Side-chain chemistry in a minibinder against a YjfA family protein

The site on this YjfA family protein from Fictibacillus posed a mixed chemical problem. Aromatic and aliphatic side chains lay among acidic and basic ones, spread over strands and loops, so a binder had to cover nonpolar surface while accommodating charges of both signs.

The target sequence was: MRWSTGCSKDARTVRSVDIVCEETDLVRGEVYIRHSNKCHASWAQVYFGFPLEKGETGNAEIRQFDSHKIFMRLYDCASPGGNGKVSPGQLSCYSAMVNNPAGNYARAQGVWSKNGIYFWGFGNTSYY

The starting design, a helical minibinder of 94 residues, was: MLSLKERLARAVERIMSRGRDLGLLRYYGEALNEARSRLAAINVILRFAYEVQDNSPEARRLMRFLRRNPESEAVDEVIRDMREGFPEKIRELQ

This is the structural model for those sequences.
């Protein structure tokens, strides 16, 4: 499914958690699962509390699971359909969509990285 | 009292033992095999550790070690152990 099909018009936030810095326990931002009932689709968004600095990157990842909670695929902000990872000076991004009809599941992860090392901060939602 | 090598090996075992989703194991195993650099491999391992771990002290210690010491030769052992661990775990679950 694609953004151009109007899925954002009925989108709502169904899960939200903080992205917490591993070294300081301070909140850096938040990650959300956005869901469209009409499109049967979910995606992830992140918002950082203040713009990323040089050497930092942010990302939102959405994971698709089947009805038995078996992992199927992962998309992020850099996947086709997303708007690119968060770069220095920016605050947010959104991932490509995964199918999430009734009976299936999705989880999102927000990521803050430094100096090319992934996961200096993260947030994981529960299943939706 | 365990040596650094022994502590890292235990952390790898812990993380691999928590991997129960064949789809996730195949996904991360393939990503680790395709990693072309030490940094890329570290990032795959960190992603997997966060995927399967809750708040395990072993996993957090490993993740902290990888973040702070990417140039350490001990990282090569971790990468090697993880590359072997994914196919082994997949075979166990099939």
């Amino acid at each position: 499914m694609r953004w151009s099909t109007g899925c954002s018009k009925d989108a709502r936030t169904v899960r939200s958690v903080d992205i917490v810095c591993e070294e300081t326990d301070l909140v850096r931002g938040e990650v959300y699962i956005r869901h469209s009932n009409k499109c049967h689709a979910s995606w992830a968004q992140v918002y950082f509390g203040f713009p990323l600095e040089k050497g930092e990157t942010g990302n939102a990842e959405i994971r698709q699971f089947d009805s038995h909670k078996i992992f199927m695929r992962l998309y992020d902000c850099a996947s086709p359909g997303g708007n690119g990872k968060v770069s220095p000076g920016q605050l947010s991004c959104y991932s490509a969509m995964v199918n999430n009809p009734a009976g299936n599941y999705a989880r999102a992860q927000g990521v803050w990285s430094k100096n090319g090392i992934y996961f200096w901060g993260f947030g994981n939602t529960s299943y939706y | 009292m365990l040596s650094l090598k022994e502590r890292l090996a235990r952390a790898v075992e812990r993380i691999m033992s928590r991997g129960r989703d064949l789809g996730l194991l195949r996904y991360y195993g393939e990503a680790l095999n395709e990693a072309r650099s030490r940094l890329a491999a570290i990032n795959v391992i960190l992603r997997f550790a966060y995927e399967v771990q809750d708040n395990s002290p072993e996993a957090r210690r490993l993740m902290r070690f990888l973040r702070r010491n990417p140039e350490s030769e001990a990282v090569d052992e971790v990468i090697r152990d993880m590359r072997e661990g994914f196919p082994e775990k997949i075979r166990e679950l099939q």

All structures and outcomes here came from computation, and none from an assay. Each trial altered the binder and was compared with the baseline, the best design up to that point.

The first trial combined N43→H and L46→V in the binder's third helix. N43 had hydrogen-bonded to the backbone of target G116 and Y118 and packed against I117 and Y118, which L46 only grazed. The prediction placed the pair far below the baseline. No reliable bound structure emerged. Histidine may have been unable to reproduce the amide's hydrogen bonds, although the two substitutions could not be separated.

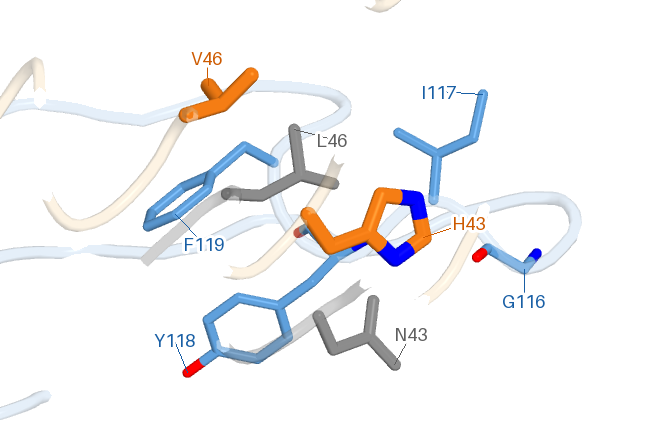
N43→H and L46→V beside target G116, I117, Y118 and F119, with old side chains in gray, new ones in orange and target residues in blue. In every panel, a dashed line is a polar contact in that particular model; a bond that most other predictions lack is treated as absent in the text.

L24→F enlarged a residue in the second helix that rested against target F71. Given this substitution, the binder was expected to bind about as well as before. The ring reached target F65 as well as F71, but the added contact brought no evident advantage, and leucine stayed.

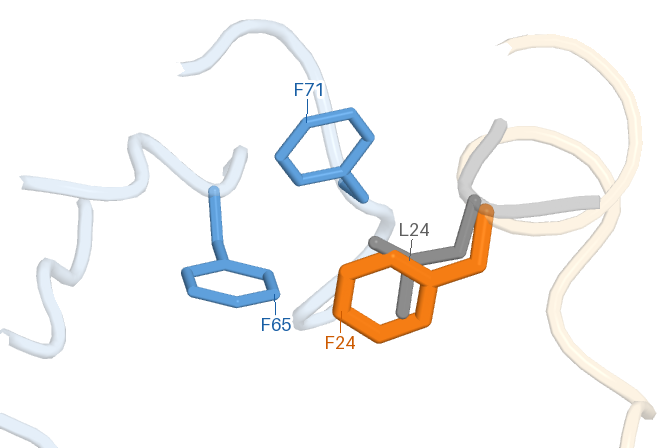
L24→F with target F65 and F71.

R67→E reversed a charge in the fourth helix, where arginine lay against target E22, I117 and W120 and formed a salt bridge with E23. Per the model, binding moved downward. The placement of the binder became uncertain, plausibly because a carboxylate now faced acidic residues.

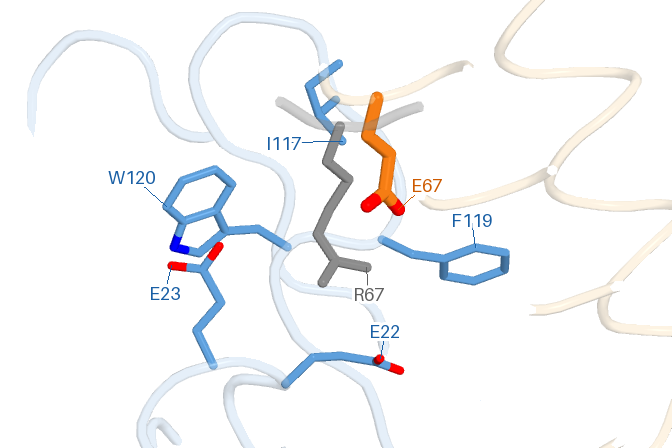
R67→E with target E22, E23, I117 and W120.

L39→Q replaced a third-helix leucine that contacted target G116 and I117. The predicted result was worse binding. The model settled on no dependable arrangement, and a polar amide was presumably a poorer cover for the isoleucine.

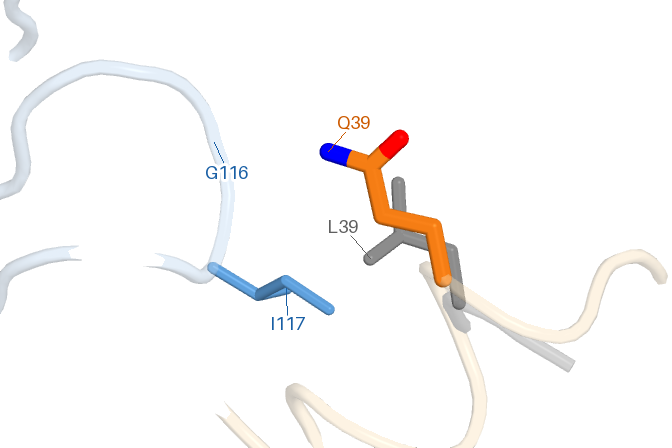
L39→Q with target G116 and I117.

D21→Y altered a binder loop residue that touched target I70 and F71 and hydrogen-bonded to the F71 backbone. The prediction put it far below the baseline. No trustworthy complex resulted, and the ring may have been too large to sit where aspartate had.

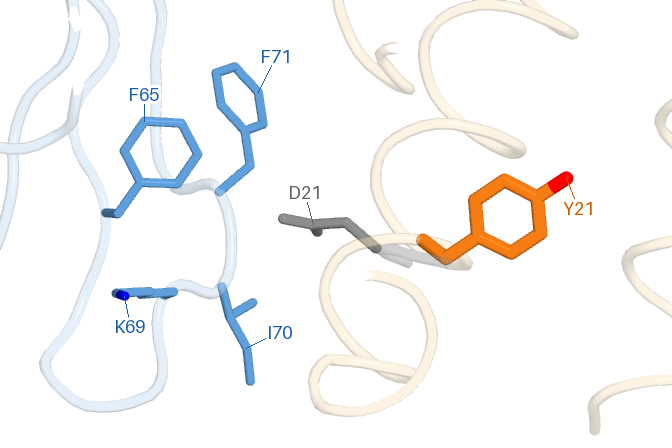
D21→Y with target K69, I70 and F71.

E51→Y replaced a third-helix glutamate that lay against target R63 in a salt bridge. With tyrosine there, the binder was expected to bind worse. Its position on the target was unresolved, but losing the arginine's charge partner was a likely cause.

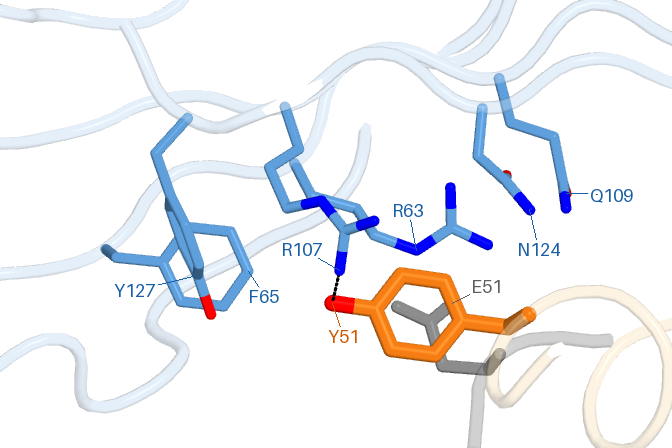
E51→Y with target R63, R107 and Q109.

D21→M put a flexible, nonpolar side chain in place of the aspartate bonded to the backbone of target F71. Modelled binding dropped sharply. Again no credible complex formed, suggesting that tyrosine's rigid ring had not been the only difficulty and that a short polar group mattered.

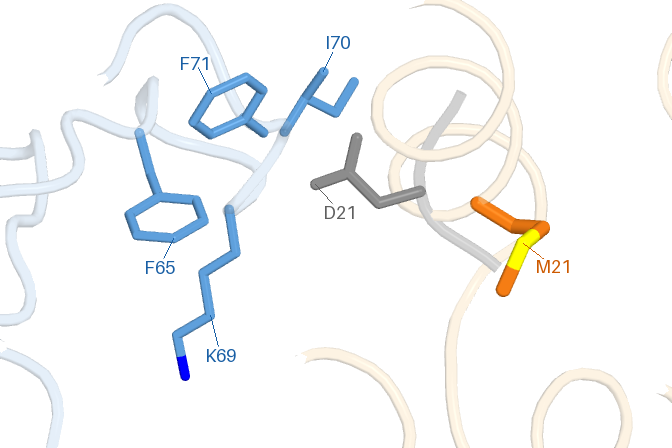
D21→M with target K69, I70 and F71.

R47→W replaced a third-helix arginine that rested on target F119. The computed outcome was far worse binding. Without a reliable structure the cause stayed open, since either the indole's bulk or the missing charge could have been responsible.

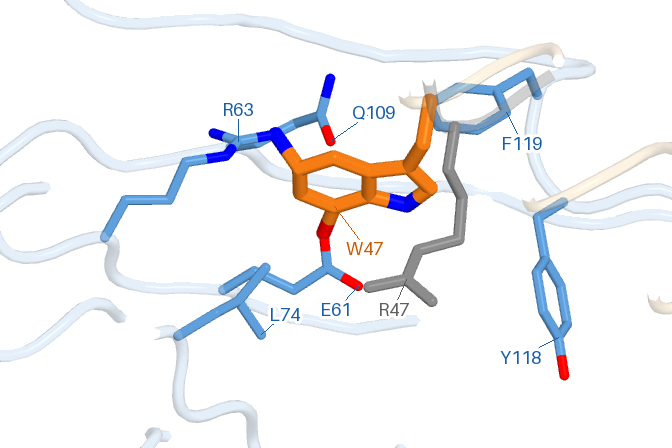
R47→W with target E61, R63, Y118 and F119.

Q53→E added a charge at a binder loop position with no consistent target contact. The prediction placed it above the baseline. Glutamate formed a salt bridge with target R107, apparently recruiting a new partner with little change in size or shape. E53 was carried forward.

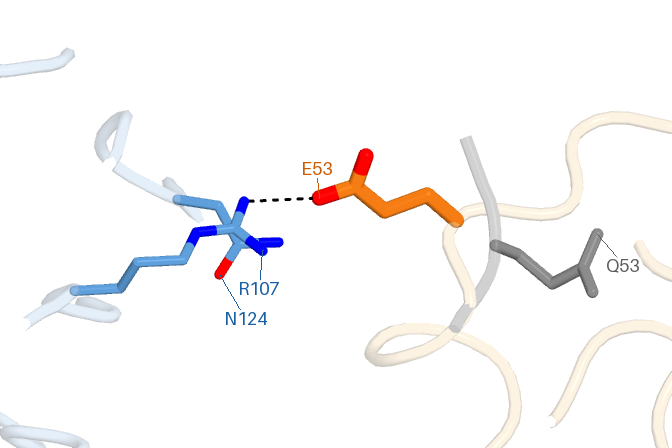
Q53→E with target R107 and N124.

D21→L and Y50→F were made together. The aspartate had bonded to the backbone of target F71, and Y50, in the third helix, had packed against target E22 and F122. This binder was expected to bind far worse. It could not be placed with confidence. The earlier results at position 21 made leucine a suspect, but the cost of removing the tyrosine hydroxyl remained unknown.

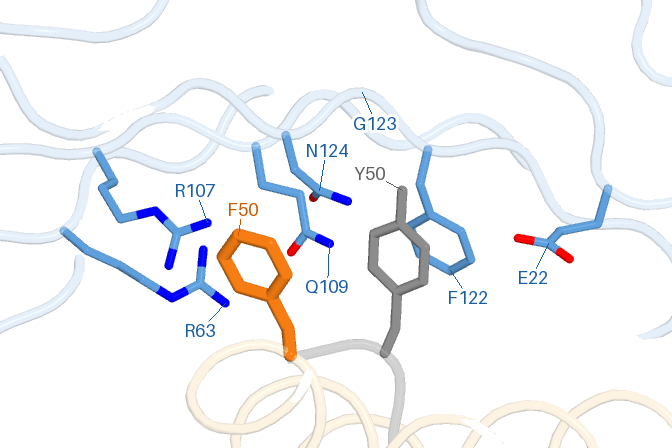
Y50→F with target E22, F122 and N124.

D21→W brought an indole to the aspartate's place beside target I70 and F71. Per the model, binding fell far below the baseline. No dependable complex was obtained, in keeping with a position unsuited to large hydrophobic groups.

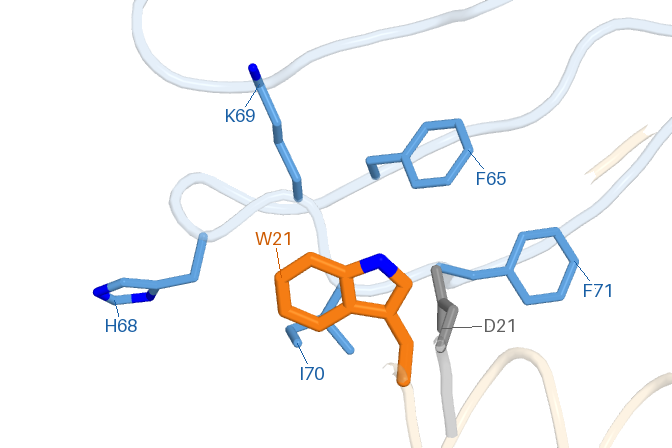
D21→W with target K69, I70 and F71.

D21→N exchanged the same carboxylate, bonded to the backbone of target F71, for an amide. The predicted result was better binding. Asparagine kept that bond and the packing on I70 and F71, and added a hydrogen bond to the backbone of target K69. A backbone hydrogen bond also appeared between binder Y50 and target N124. The amide probably suited the loop because it retained aspartate's size while being able to donate as well as accept hydrogen bonds. N21 entered the baseline.

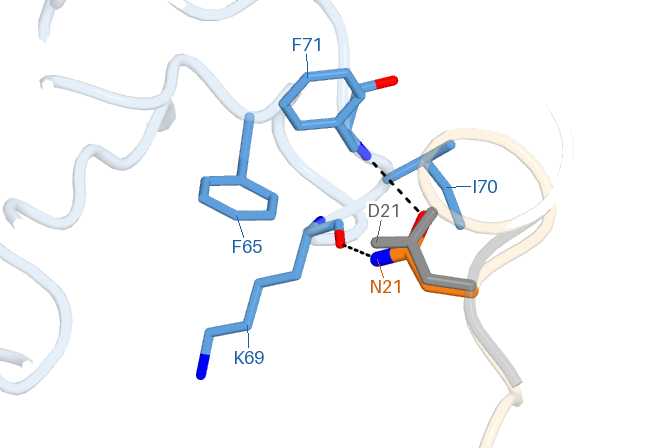
D21→N with target K69, I70 and F71.

L24→F was then paired with E51→D. The leucine had touched target F71, and the glutamate had been paired with target R63. The prediction placed the combination far above the baseline. F24 packed against target R63, F65 and F71, while D51 kept the R63 salt bridge and gained a hydrogen bond to target Q109. The bond between binder Y50 and target N124 disappeared. Since F24 alone had been neutral on an earlier baseline, the shorter acid or cooperation around R63 may have supplied the gain, but D51 was never tested alone. Both were kept.

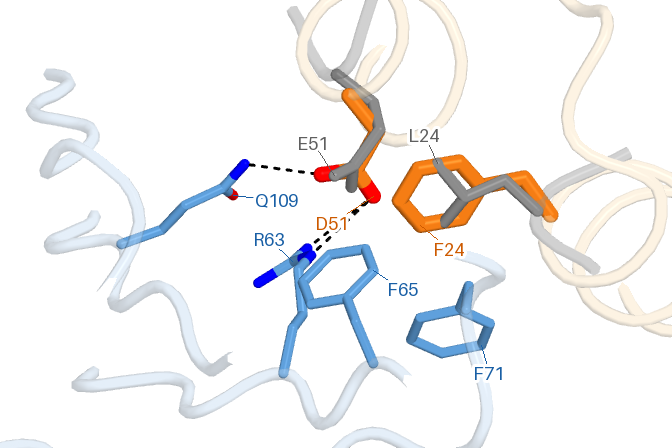
E51→D and L24→F with target R63, F65, F71 and Q109.

V44→A trimmed a third-helix residue that made no persistent contact with the target. The resulting binder was expected to bind better. Alanine made no such contact either, so the interface did not explain the result, although alanine's greater helix propensity may have helped. A44 was retained.

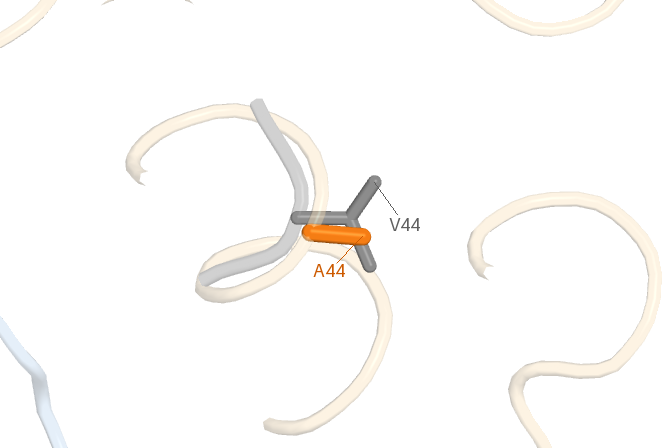
V44→A, with no target residue near enough to be drawn.

N43→F replaced the asparagine that touched target Y118 and bonded to the backbone of G116 and Y118. Modelled binding fell steeply. The ring packed against target I117 and W120, and binder R67 gained a salt bridge with target E22. However, the backbone bonds were gone, binder L46 lost target F119, and binder R47 lost both Y118 and F119. As suspected for histidine, a ring seemed unable to seat this helix as the small amide had.

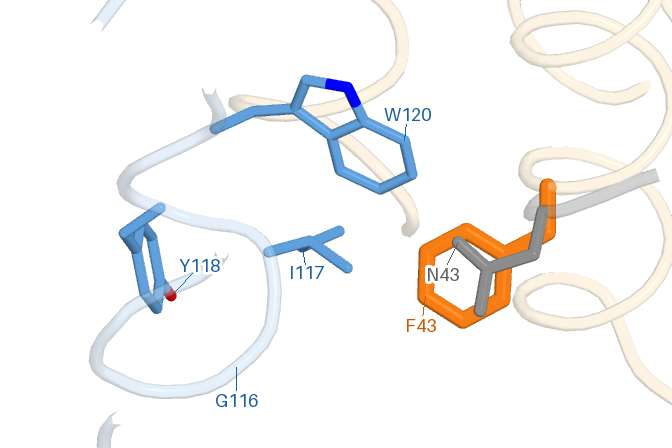
N43→F with target G116, I117, Y118 and W120.

R68→Y replaced a fourth-helix arginine that formed a salt bridge with target E23. The computed outcome was worse binding. Tyrosine hydrogen-bonded to E23 and touched target W120, but the neighbouring binder R67 also lost its salt bridge with E23. The neutral contacts apparently did not compensate for the lost ion pairs.

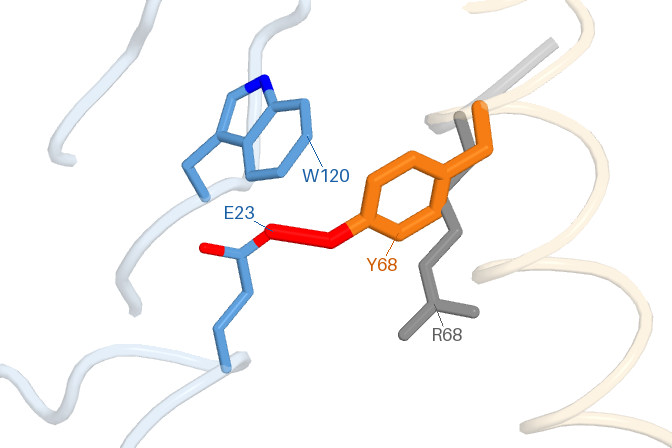
R68→Y with target E23 and W120.

G23→A added a methyl group in the second helix, where glycine only brushed target I70 and F71. The prediction placed it far below the baseline. Alanine packed against F71, but binder N21 lost its contact with target I70 and its bonds to the backbone of K69 and F71. Even a methyl group probably prevented the close approach those bonds required.

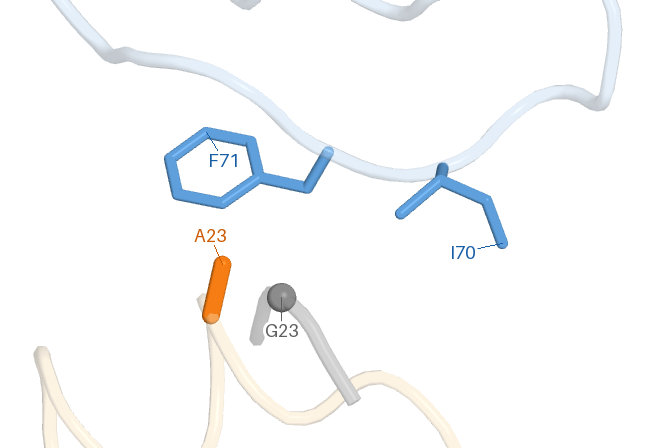
G23→A with target I70 and F71.

R47→I was combined with D51→N. In this baseline, R47 lay on target Y118 and F119 and formed a salt bridge with E61, despite sitting near the like-charged R63. D51 paired with target R63 and bonded to Q109. The doubly substituted binder was expected to bind far worse. I47 kept the aromatic contacts, N51 touched R63 and hydrogen-bonded to it and to Q109, and the bond between binder Y50 and target N124 returned. The salt bridges to E61 and R63 were lost, which probably explained the decline, although neither substitution could be blamed individually.

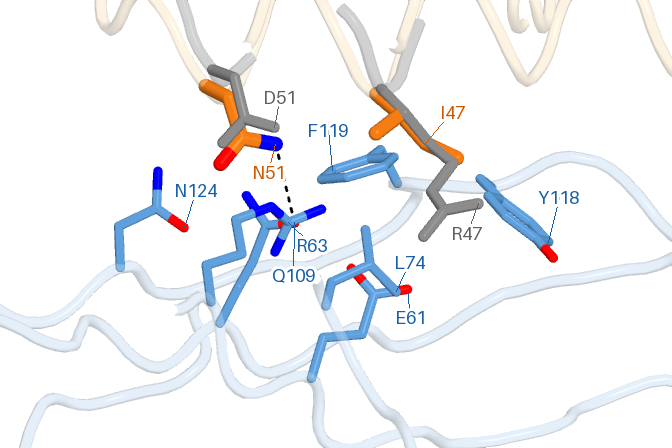
R47→I and D51→N with target E61, R63, Q109, Y118 and F119.

The best design overall carried D21→N, L24→F, V44→A, E51→D and Q53→E. It was predicted to bind far better than the starting design, with a confidently modelled interface.

Its sequence was: MLSLKERLARAVERIMSRGRNLGFLRYYGEALNEARSRLAAINAILRFAYDVEDNSPEARRLMRFLRRNPESEAVDEVIRDMREGFPEKIRELQ

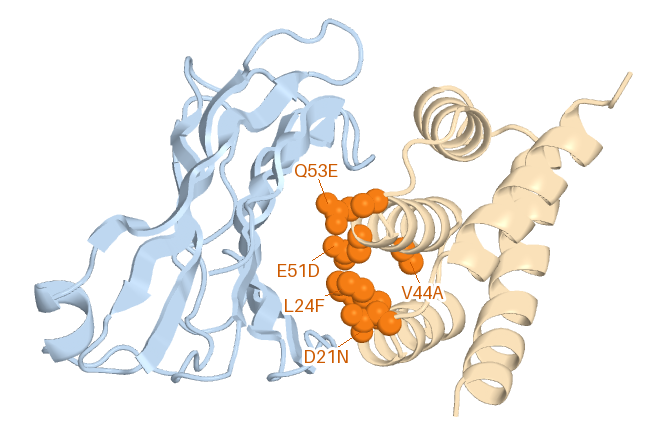
The final complex, with the target in pale blue, the binder in pale orange and side chains that differ from the start as orange spheres.

Taken together, the predictions favored small amides where the binder met the backbone of the target's loops: N21 at K69 and F71, and N43 at G116 and Y118. Glycine at binder position 23 appeared to leave the necessary room. They also favored complementary charges, with binder D51 and E53 facing target R63 and R107, binder R47 facing target E61, and binder R67 and R68 facing target E23. Nonpolar cover came from binder L39 on target I117 and binder F24 on target F65 and F71, the latter being part of a gain only alongside D51. Binder Y27 and Y50 added aromatic packing but were not tested individually, and alanine was preferred to valine at position 44, away from the target. The changes to avoid, according to the predictions, were added bulk at positions 21, 23 and 43, a polar amide at 39, and trading a salt bridge for a neutral contact.